Side-chain changes in an antibody Fv against ribonuclease HII

The surface this binder covers is a patchwork of loops and helices, where acidic side chains and arginines lie among exposed hydrophobic groups. It belongs to ribonuclease HII (UniProt B0R6T4), and the binder is an antibody Fv.

Target: MARFGVDEAGKGPVLGSMFAAAVAGDPAAVPDGVADSKRLSADRRAELDDRVRASMRVGVAEVPVDRIDDPETDMNTLTVAAQADALGRVVADGMAGYVDAGDVNEQRFGRRVANRVAADVAVTAEHGADDEYDLVAAASIVAKVARDAHVDALAAAFDADIGSGYPSDSTTREFLAAYVREHGELPECARASWQTSRDALGAAEQSALDEF

Starting binder: VH: EVQLVESGGGLVKPGGSLRLSCAASGFQFSIATMSWVRQAPGKGLEWVGRIKSKYESETTDYAAPVQGRFTISRDDSKNTLYLQMNSLKTEDTAVYYCTSEYRDEGYYFDWWGQGTLVTVSS VL: DVQMTQSPSSLSASVGDRVTITCRASQGISSALAWYQQRPGKAPNLLIYDASSLESGVPSRFSGSGSGTDFTLTISTLQPEDFATYYCQQANSFPLTFGQGTKVEIK

This is the structural model for those sequences.
């Protein structure tokens, strides 16, 4: 019977968009190897993404920086909306499946996702669902590949090594610091509402005062 | 079962410092937004501040009375929330509760610890 | 800042009574309102969120209603364990603020 899995990638980075992906179809048709998604190289993820798209229905939703920085919302609400948008592209009435829970309360998260999908679907939300369900693991790969391509496009646009876009990545922090120092403002791809961005602006302001 | 256990409260003189800890279990701490709420003896509840998850850059927000004096941090590897309180004043005397924040058409406090008492007195 | 005013500040009631507590916000907060119960010597616990949604494990004798600025907590059949202080909290905007509390004493 056709089922679905949903996950997102890029919730935590300081640079660029978040992506949600939904994968629908027969669970038996899921390509081998999706269960190791957290340990895969970018090339291996791209190979699995091609195979998932060849055998399954796939929906992707992007949440750009200007939506992430909107003070009228938050990342957990945006995750619900993105998962529901991705899911809505691939499901029909009567389908059931699993989503990776993006909030502390699994049951409330699942209901919020289901309520935003026009089709009548049964959503079960679980933490770590990508570790338990192959369709969710496949969705995780699709979301990560979409995120990887987005980061590559940003790097090309800035003609710079921007790293992974995560606050813990020293390349990302160095790019942010250098850009702010040179231009006096955050790059458009930076999530201004993130503490990492606030710190980069503060550090540049202090350095400018010291040089006067 | 969700548990939040605060520790580190005690007696401190005005101008002193104190660090509170909150040990969390029974839920995925790393995706949670965590808050501190305090209650002066015999008084009502007052929100102190919050720290978002690593997925929102651990961004912090503080109530005006504590801004610049208190710092909230977290260690997801230990499932522990911290409150560093500096330049303490007698009006900071309260039971300090660790709580989780839930966002769904508003901001709510799902789970509460039992609190730890901070007394600021000369 | 949104100010929350509860009424009454205290009340005494018998087991089995219907108890009503009100909460008024200084500006519109839509349905973003929570109710908490705090028993003597204990931490608060969430009863109701989003004005009327019952938290898991909360007895059905508790109910909430209202929107905008005026909200009500009702205990349909007061039980001995309901002796506590009740707080409303506006959940719409920061800083999050609480009402001053309503102490319910059992006769």
């Amino acid at each position: 019977m056709a089922r679905f899995g949903v996950d997102e990638a890029g919730k935590g980075p300081v640079l660029g968009s978040m992506f949600a992906a939904a994968v629908a179809g027969d669970p038996a048709a899921v390509p081998d190897g999706v269960a190791d998604s957290k340990r895969l190289s970018a090339d291996r993820r791209a190979e699995l993404d091609d195979r998932v798209r060849a055998s399954m229905r796939v929906g992707v939703a992007e949440v750009p920086v200007d939506r992430i920085d909107d003070p009228e919302t938050d990342m957990n609400t945006l995750t619900v909306a993105a998962q529901a948008d991705a899911l809505g592209r691939v499901v029909a009435d009567g389908m059931a499946g699993y989503v990776d829970a993006g909030d502390v309360n699994e049951q409330r998260f699942g209901r919020r996702v289901a309520n935003r999908v026009a089709a009548d679907v049964a959503v079960t939300a679980e933490h770590g669902a990508d570790d338990e369900y192959d369709l969710v693991a496949a969705a995780s790969i699709v979301a990560k590949v979409a995120r990887d391509a987005h980061v590559d496009a940003l790097a090309a646009a800035f003609d710079a090594d921007i790293g992974s876009g995560y606050p813990s990545d020293s390349t990302t922090r160095e790019f942010l610091a250098a850009y702010v120092r040179e231009h006096g403002e955050l790059p458009e791809c930076a999530r201004a509402s993130w503490q990492t961005s606030r710190d980069a602006l503060g550090a540049a302001e202090q350095s400018a005062l010291d040089e006067f | 079962e969700v548990q939040l256990v605060e520790s580190g409260g005690g007696l401190v003189k005005p101008g002193g410092s104190l660090r509170l800890s909150c040990a969390a279990s029974g839920f995925q701490f790393s995706i949670a937004t965590m808050s501190w709420v305090r209650q002066a003896p015999g008084k009502g509840l007052e929100w102190v501040g919050r720290i978002k998850s690593k997925y929102e850059s651990e961004t912090t927000d503080y109530a005006a009375p504590v801004q610049g004096r208190f710092t909230i941090s977290r260690d997801d590897s230990k499932n522990t929330l911290y409150l560093q309180m500096n330049s303490l004043k007698t009006e900071d005397t309260a039971v300090y509760y660790c709580t989780s924040e839930y966002r769904d058409e508003g901001y709510y406090f799902d789970w509460w610890g039992q609190g730890t008492l901070v007394t600021v007195s000369s | 800042d949104v100010q929350m005013t509860q009424s009454p500040s205290s009340l005494s009631a018998s087991v089995g009574d219907r108890v009503t507590i009100t909460c008024r916000a200084s500006q519109g907060i839509s349905s973003a309102l929570a109710w908490y119960q705090q028993r003597p010597g204990k931490a608060p616990n969430l009863l109701i969120y989003d004005a009327s949604s019952l938290e898991s494990g909360v007895p059905s004798r508790f109910s909430g209603s209202g929107s905008g600025t005026d909200f009500t907590l009702t205990i349909s059949t007061l039980q001995p364990e309901d002796f506590a202080t009740y707080y409303c909290q506006q959940a719409n905007s920061f800083p999050l603020t609480f009402g001053q509390g309503t102490k319910v004493e059992i006769k």

Every structure and every shift in binding described here comes from a computer model judging predicted interfaces, with nothing measured. HC and LC mark the binder's heavy and light chains, and residues without either prefix are the target's. Numbering runs sequentially along each chain, rather than by an antibody scheme. Each mutant is built on and compared with the incumbent, the best design so far.

1. HC Ile31 rests against target Asp103 and Val104, while HC Glu56 touches Met75 and Trp194 and hydrogen-bonds to the Met75 backbone. What does HC Ile31→Arg + HC Glu56→Ile do to affinity? It reduces predicted affinity, so the starting design stays. The model cannot place this mutant reliably. Isoleucine cannot make glutamate's hydrogen bond, and arginine may fit poorly beside Val104, but either change could be responsible.

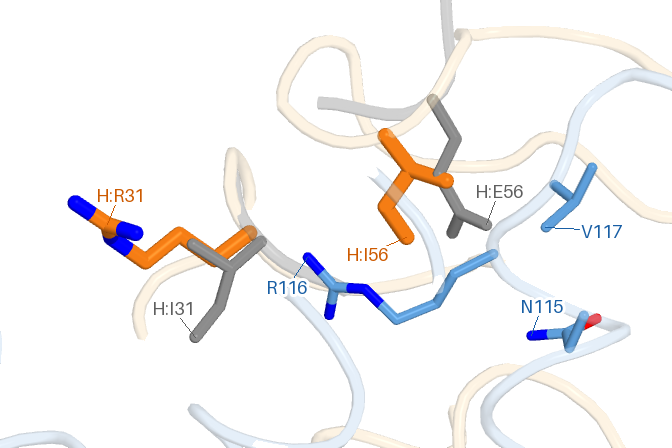
HC Ile31→Arg + HC Glu56→Ile, with the old binder laid onto the new pose, old side chains in gray, new ones in orange, and target Asn115, Arg116 and Val117 in blue. In every panel, a dashed line is a polar contact in that particular model; the text goes by what most predictions agree on, which may be fewer bonds.

2. HC Gln28 lies against target His127, and HC Glu56 bonds to the Met75 backbone. Does HC Gln28→Ile + HC Glu56→Asn reduce affinity? Yes, predicted affinity falls, and the incumbent stands. No dependable pose emerges. Removing the acid at HC 56 may matter, though its effect cannot be separated from that of the change beside His127.

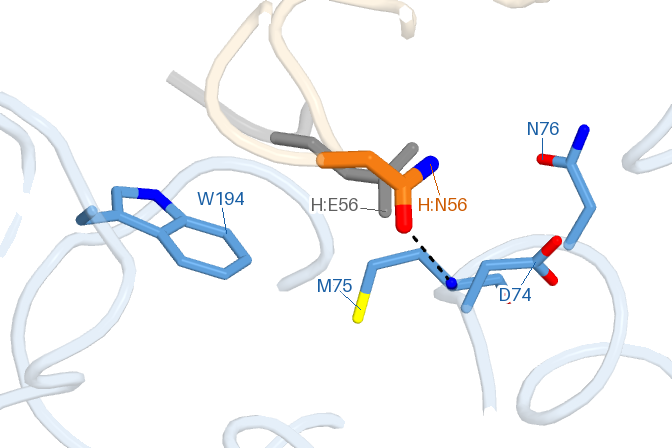
HC Glu56→Asn, shown with target Asp74, Met75, Asn76 and Trp194.

3. HC Ile31 covers target Asp103 and Val104, and HC Tyr55 lies over Lys11 and Gly12. Is there any binding benefit from HC Ile31→Asn + HC Tyr55→Glu? None: the pair is a predicted liability and is dropped. The new contacts are uncertain. Both changes trade packing surface for polar groups, which are costly to take out of water.

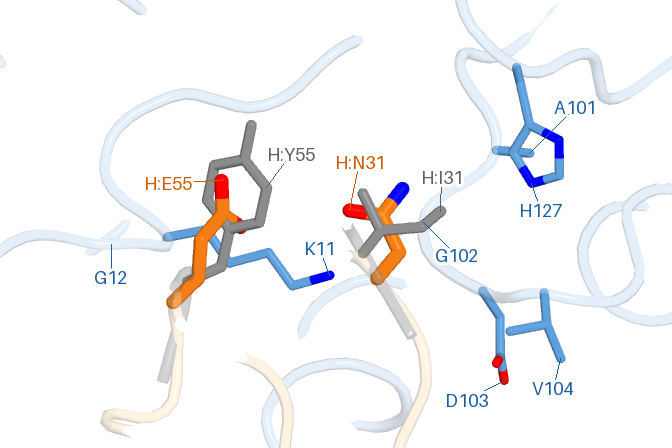
HC Ile31→Asn + HC Tyr55→Glu, with target residues including Lys11, Gly12, Asp103 and Val104.

4. HC Glu56 meets target Met75 and Trp194, while HC Ser57 touches Trp194 and hydrogen-bonds to Thr196. How does HC Glu56→Asp + HC Ser57→Gly compare with the incumbent? It is predicted to outperform it by a wide margin, and both changes carry forward. HC Asp56 keeps the bond to the Met75 backbone and packs against Met75 and Asp74, despite the latter's like charge. HC Gly57 bonds backbone to backbone with Gln195. HC Thr59 trades its bond to Gln195 for packing against Gln195 and Arg198, and HC Arg103 bonds to the Glu72 backbone. A shorter acid and a flexible glycine may let CDR-H2 settle more comfortably, but the credit belongs to the pair.

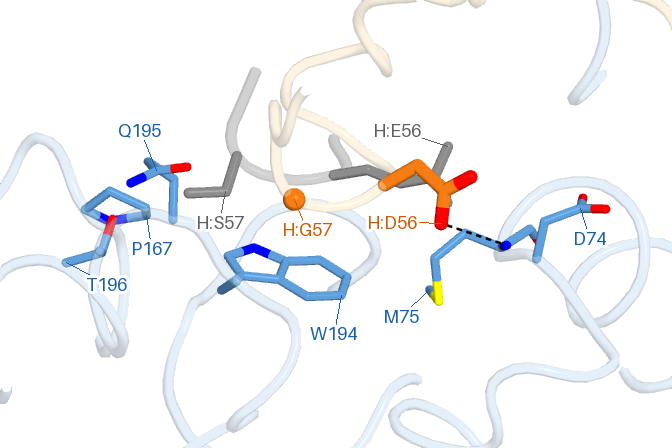
HC Glu56→Asp + HC Ser57→Gly, with target Asp74, Met75, Pro167, Trp194, Gln195 and Thr196.

5. HC Ile31, in CDR-H1, still contacts target Asp103 and Val104. Is it correct to say that HC Ile31→Ala outperforms the incumbent? No, it underperforms in the model and is set aside. Alanine only grazes Asn76 and Val104. Hydrogen bonds appear from HC Arg103 to the Thr73 backbone and from LC Tyr49 to Arg111, but apparently do not repay the lost packing.

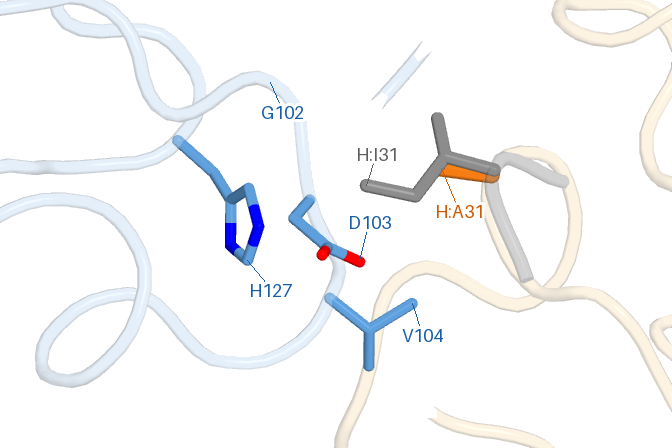
HC Ile31→Ala, with target Gly102, Asp103, Val104 and His127.

6. HC Trp111, in CDR-H3, leans on target Val104. Is HC Trp111→His one to keep or toss? Either would do, since predicted binding is about the same, and the incumbent stays. Histidine makes no lasting target contact, and HC Asp110 loses its salt bridge to Arg108. HC Tyr102 gains a hydrogen bond to Arg108 and HC Arg103 one to the Thr73 backbone, which may offset those losses.

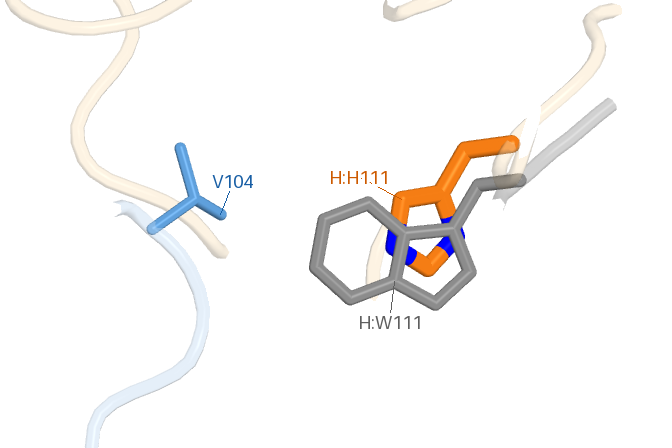
HC Trp111→His, with target Val104.

7. What does HC Trp111→Tyr, at that same contact with target Val104, do to affinity? It raises predicted affinity, and this mutant becomes the incumbent. Tyrosine still touches Val104 and adds a hydrogen bond to Asn105, so it probably helps by combining an aromatic face with a polar tip. Meanwhile HC Ile31 leaves Val104 for Gly102 and bonds through its backbone to Asn76, and HC Arg103 bonds to the Thr73 backbone.

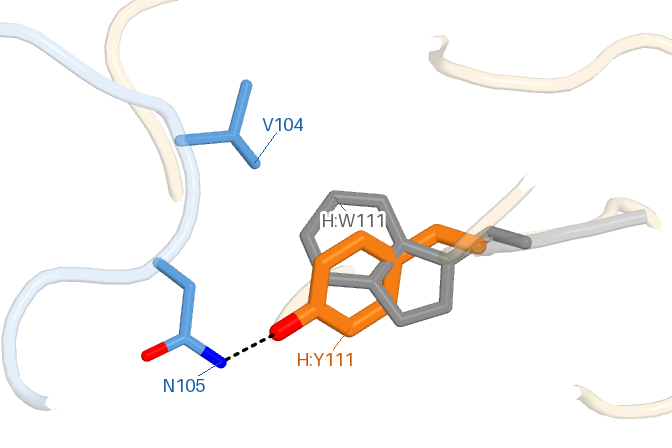
HC Trp111→Tyr, with target Val104 and Asn105.

8. HC Ile31 now contacts target Asn76, Gly102 and Asp103, and HC Gly57 bonds to the Gln195 backbone. Does HC Ile31→Glu + HC Gly57→Phe reduce affinity? Yes, predicted affinity drops sharply, and neither change is kept. The pose is too uncertain to read. Glutamate could repel Asp103, and phenylalanine could crowd a spot where the two backbones meet.

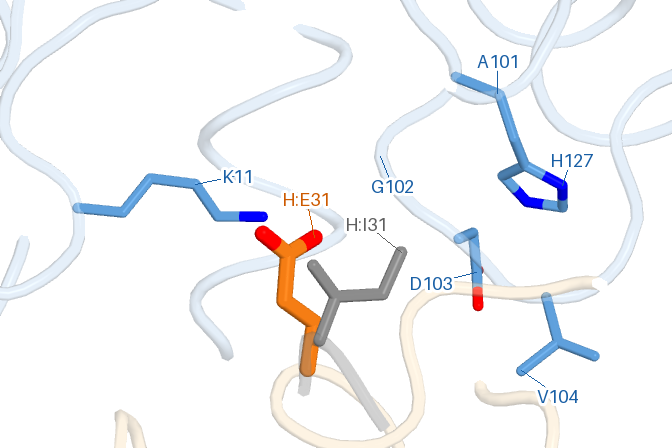
HC Ile31→Glu, with target Lys11, Ala101, Gly102, Asp103, Val104 and His127.

9. HC Ile31 sits on target Gly102 and Asp103, while HC Asp56, close to Asp74, bonds to the Met75 backbone. Does any benefit come from HC Ile31→Asn + HC Asp56→Met? None: the pair is a severe predicted liability, and the incumbent holds. The model finds no convincing arrangement. Methionine removes the like charge near Asp74, but losing aspartate's hydrogen bond, isoleucine's packing or both may cost more.

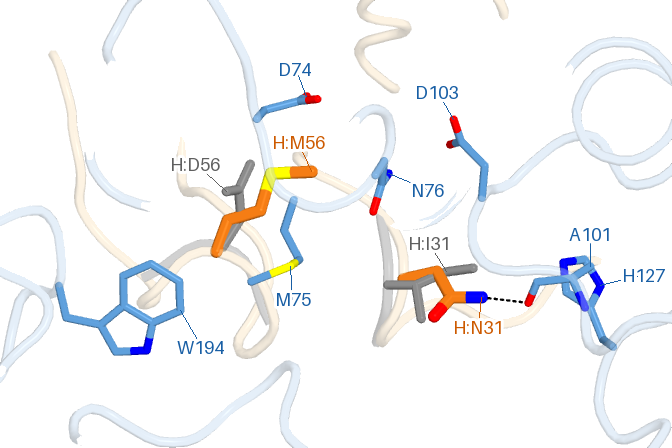
HC Ile31→Asn + HC Asp56→Met, with target residues including Asp74, Met75, Asn76 and Asp103.

10. HC Thr59 rests against target Gln195 and Arg198. How does HC Thr59→Glu measure up to the incumbent? It is predicted to outperform it, and takes its place. Glutamate forms a salt bridge with Arg198, the likeliest source of the gain. The HC Gly57 backbone switches its bond from Gln195 to Arg198, HC Tyr55 reaches Met75 and HC Val2 meets Val104, while HC Gln28 leaves His127.

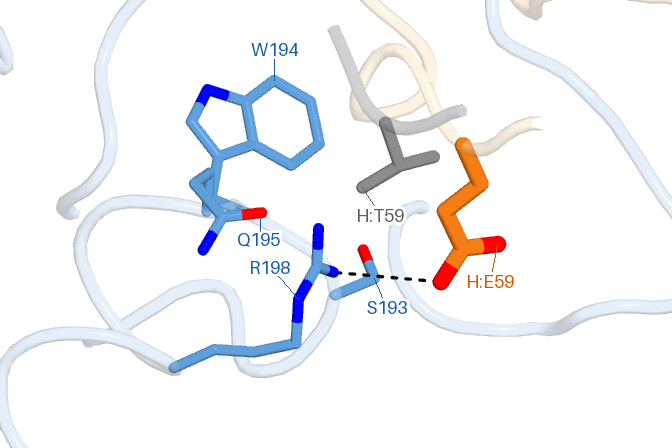
HC Thr59→Glu, with target Ser193, Trp194, Gln195 and Arg198.

11. HC Tyr55 spans target Lys11, Gly12 and Met75. Is it correct that HC Tyr55→Ile outperforms the incumbent? No, its predicted binding is far weaker, so tyrosine stays. Isoleucine touches the same residues and Trp194 too, so its own contacts do not explain the drop. Elsewhere, HC Asp56 loses its packing with Asp74, HC Tyr102 its packing with Arg112, and HC Arg103 its bond to Glu72. Perhaps the flat ring helps seat the wider interface.

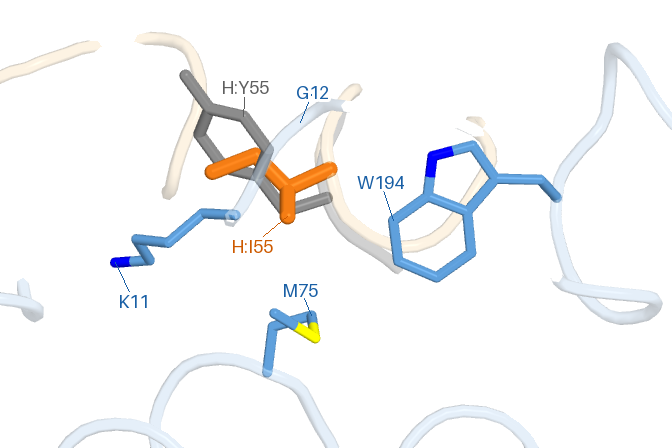
HC Tyr55→Ile, with target Lys11, Gly12, Met75 and Trp194.

12. HC Asp56 nestles against target Asp74 and Met75, while HC Ser100 only brushes Val104. Should HC Asp56→His + HC Ser100→Arg be kept or tossed? Tossed, because predicted binding worsens greatly. Without a trustworthy pose, the cause is a guess: histidine may disrupt the bond to the Met75 backbone, or arginine may be too large for the base of CDR-H3.

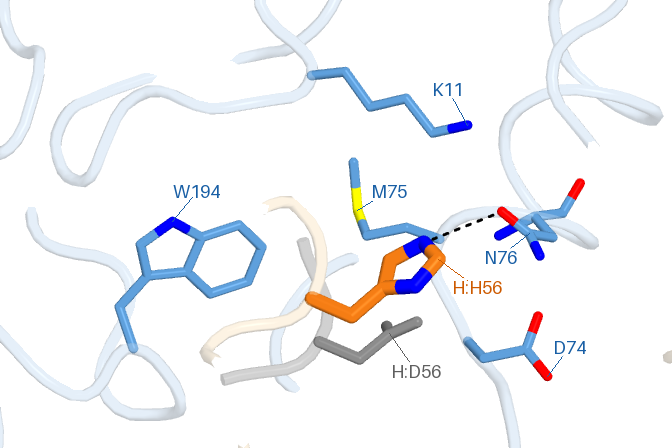
HC Asp56→His, with target Lys11, Asp74, Met75, Asn76 and Trp194.

13. HC Thr33 has no persistent target contact, and HC Ser100 skims Val104. What does HC Thr33→Trp + HC Ser100→Thr do to affinity? It leaves predicted affinity about level, and the incumbent remains. Tryptophan reaches Asp74 and threonine presses on Val104. HC Arg103 also gains a salt bridge to Asp74, and LC Ser56 a hydrogen bond to Gln107. Why these additions bring no net gain is unclear.

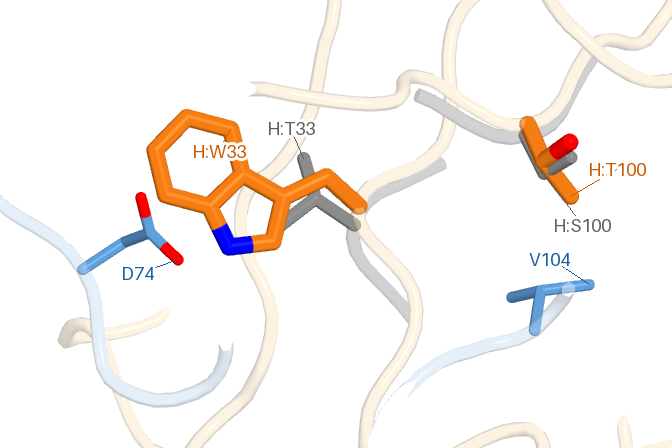
HC Thr33→Trp + HC Ser100→Thr, with target Asp74 and Val104.

14. HC Ile31 contacts target Asn76, Gly102 and Asp103, while the framework residue LC Tyr49 lies against Arg108 and hydrogen-bonds to Arg111. Does HC Ile31→Leu + LC Tyr49→Trp reduce affinity? Yes, predicted affinity slips slightly, and the pair is left out. Leucine preserves isoleucine's contacts, whereas tryptophan has no stable hold on the target. That points toward the LC change, but neither is tested alone, and other contacts shift too.

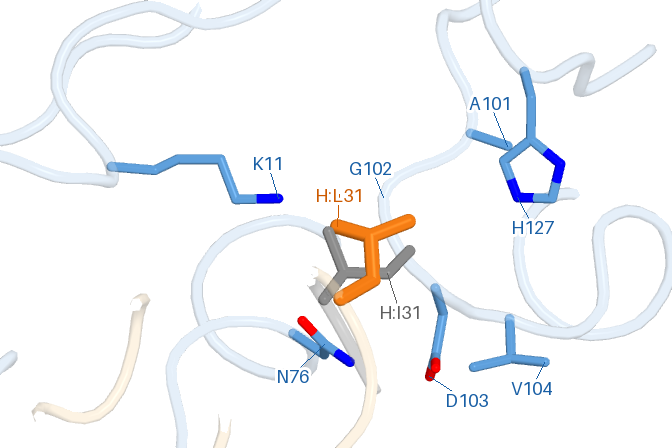
HC Ile31→Leu, with target residues including Asn76, Gly102, Asp103 and Val104.

The best design overall is mutant 10, which carries HC Glu56→Asp + HC Ser57→Gly + HC Thr59→Glu + HC Trp111→Tyr. It is predicted to bind far better than the start, and its interface is modelled with confidence.

Final binder: VH: EVQLVESGGGLVKPGGSLRLSCAASGFQFSIATMSWVRQAPGKGLEWVGRIKSKYDGEETDYAAPVQGRFTISRDDSKNTLYLQMNSLKTEDTAVYYCTSEYRDEGYYFDYWGQGTLVTVSS VL: DVQMTQSPSSLSASVGDRVTITCRASQGISSALAWYQQRPGKAPNLLIYDASSLESGVPSRFSGSGSGTDFTLTISTLQPEDFATYYCQQANSFPLTFGQGTKVEIK

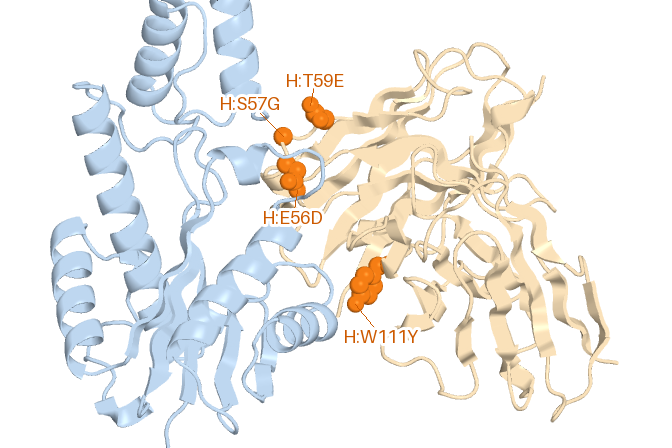
The whole final complex, with the target pale blue, the binder pale orange and the side chains that differ from the start as orange spheres.

In CDR-H2, the predictions favor tyrosine at HC 55 over target Lys11, Gly12 and Met75, and an acid at HC 59 to pair with Arg198. Between them, they favor aspartate at HC 56, bonded to the Met75 backbone, together with glycine at HC 57.

Along the target loop from Gly102 to Asn105, they favor a substantial aliphatic side chain at HC 31 and a ring at HC 111 that both covers Val104 and bonds to Asn105. HC Val2 and HC Phe27 complete the packing around Val104. The target's helical arginines are met by acids and tyrosines: HC Asp110 and LC Glu55 pair with Arg108, and HC Asp104 with Arg112, while HC Tyr102 and LC Tyr49 lie alongside. HC Arg103 holds the backbone of Glu72 and Thr73.

The predictions argue most directly against alanine at HC 31 and isoleucine at HC 55. On the weaker evidence of paired changes, they also discourage polar or charged residues at HC 31, losing the acid at HC 56, and added bulk at HC 57, HC 100 or LC 49. Extra contacts alone do not ensure better predicted binding.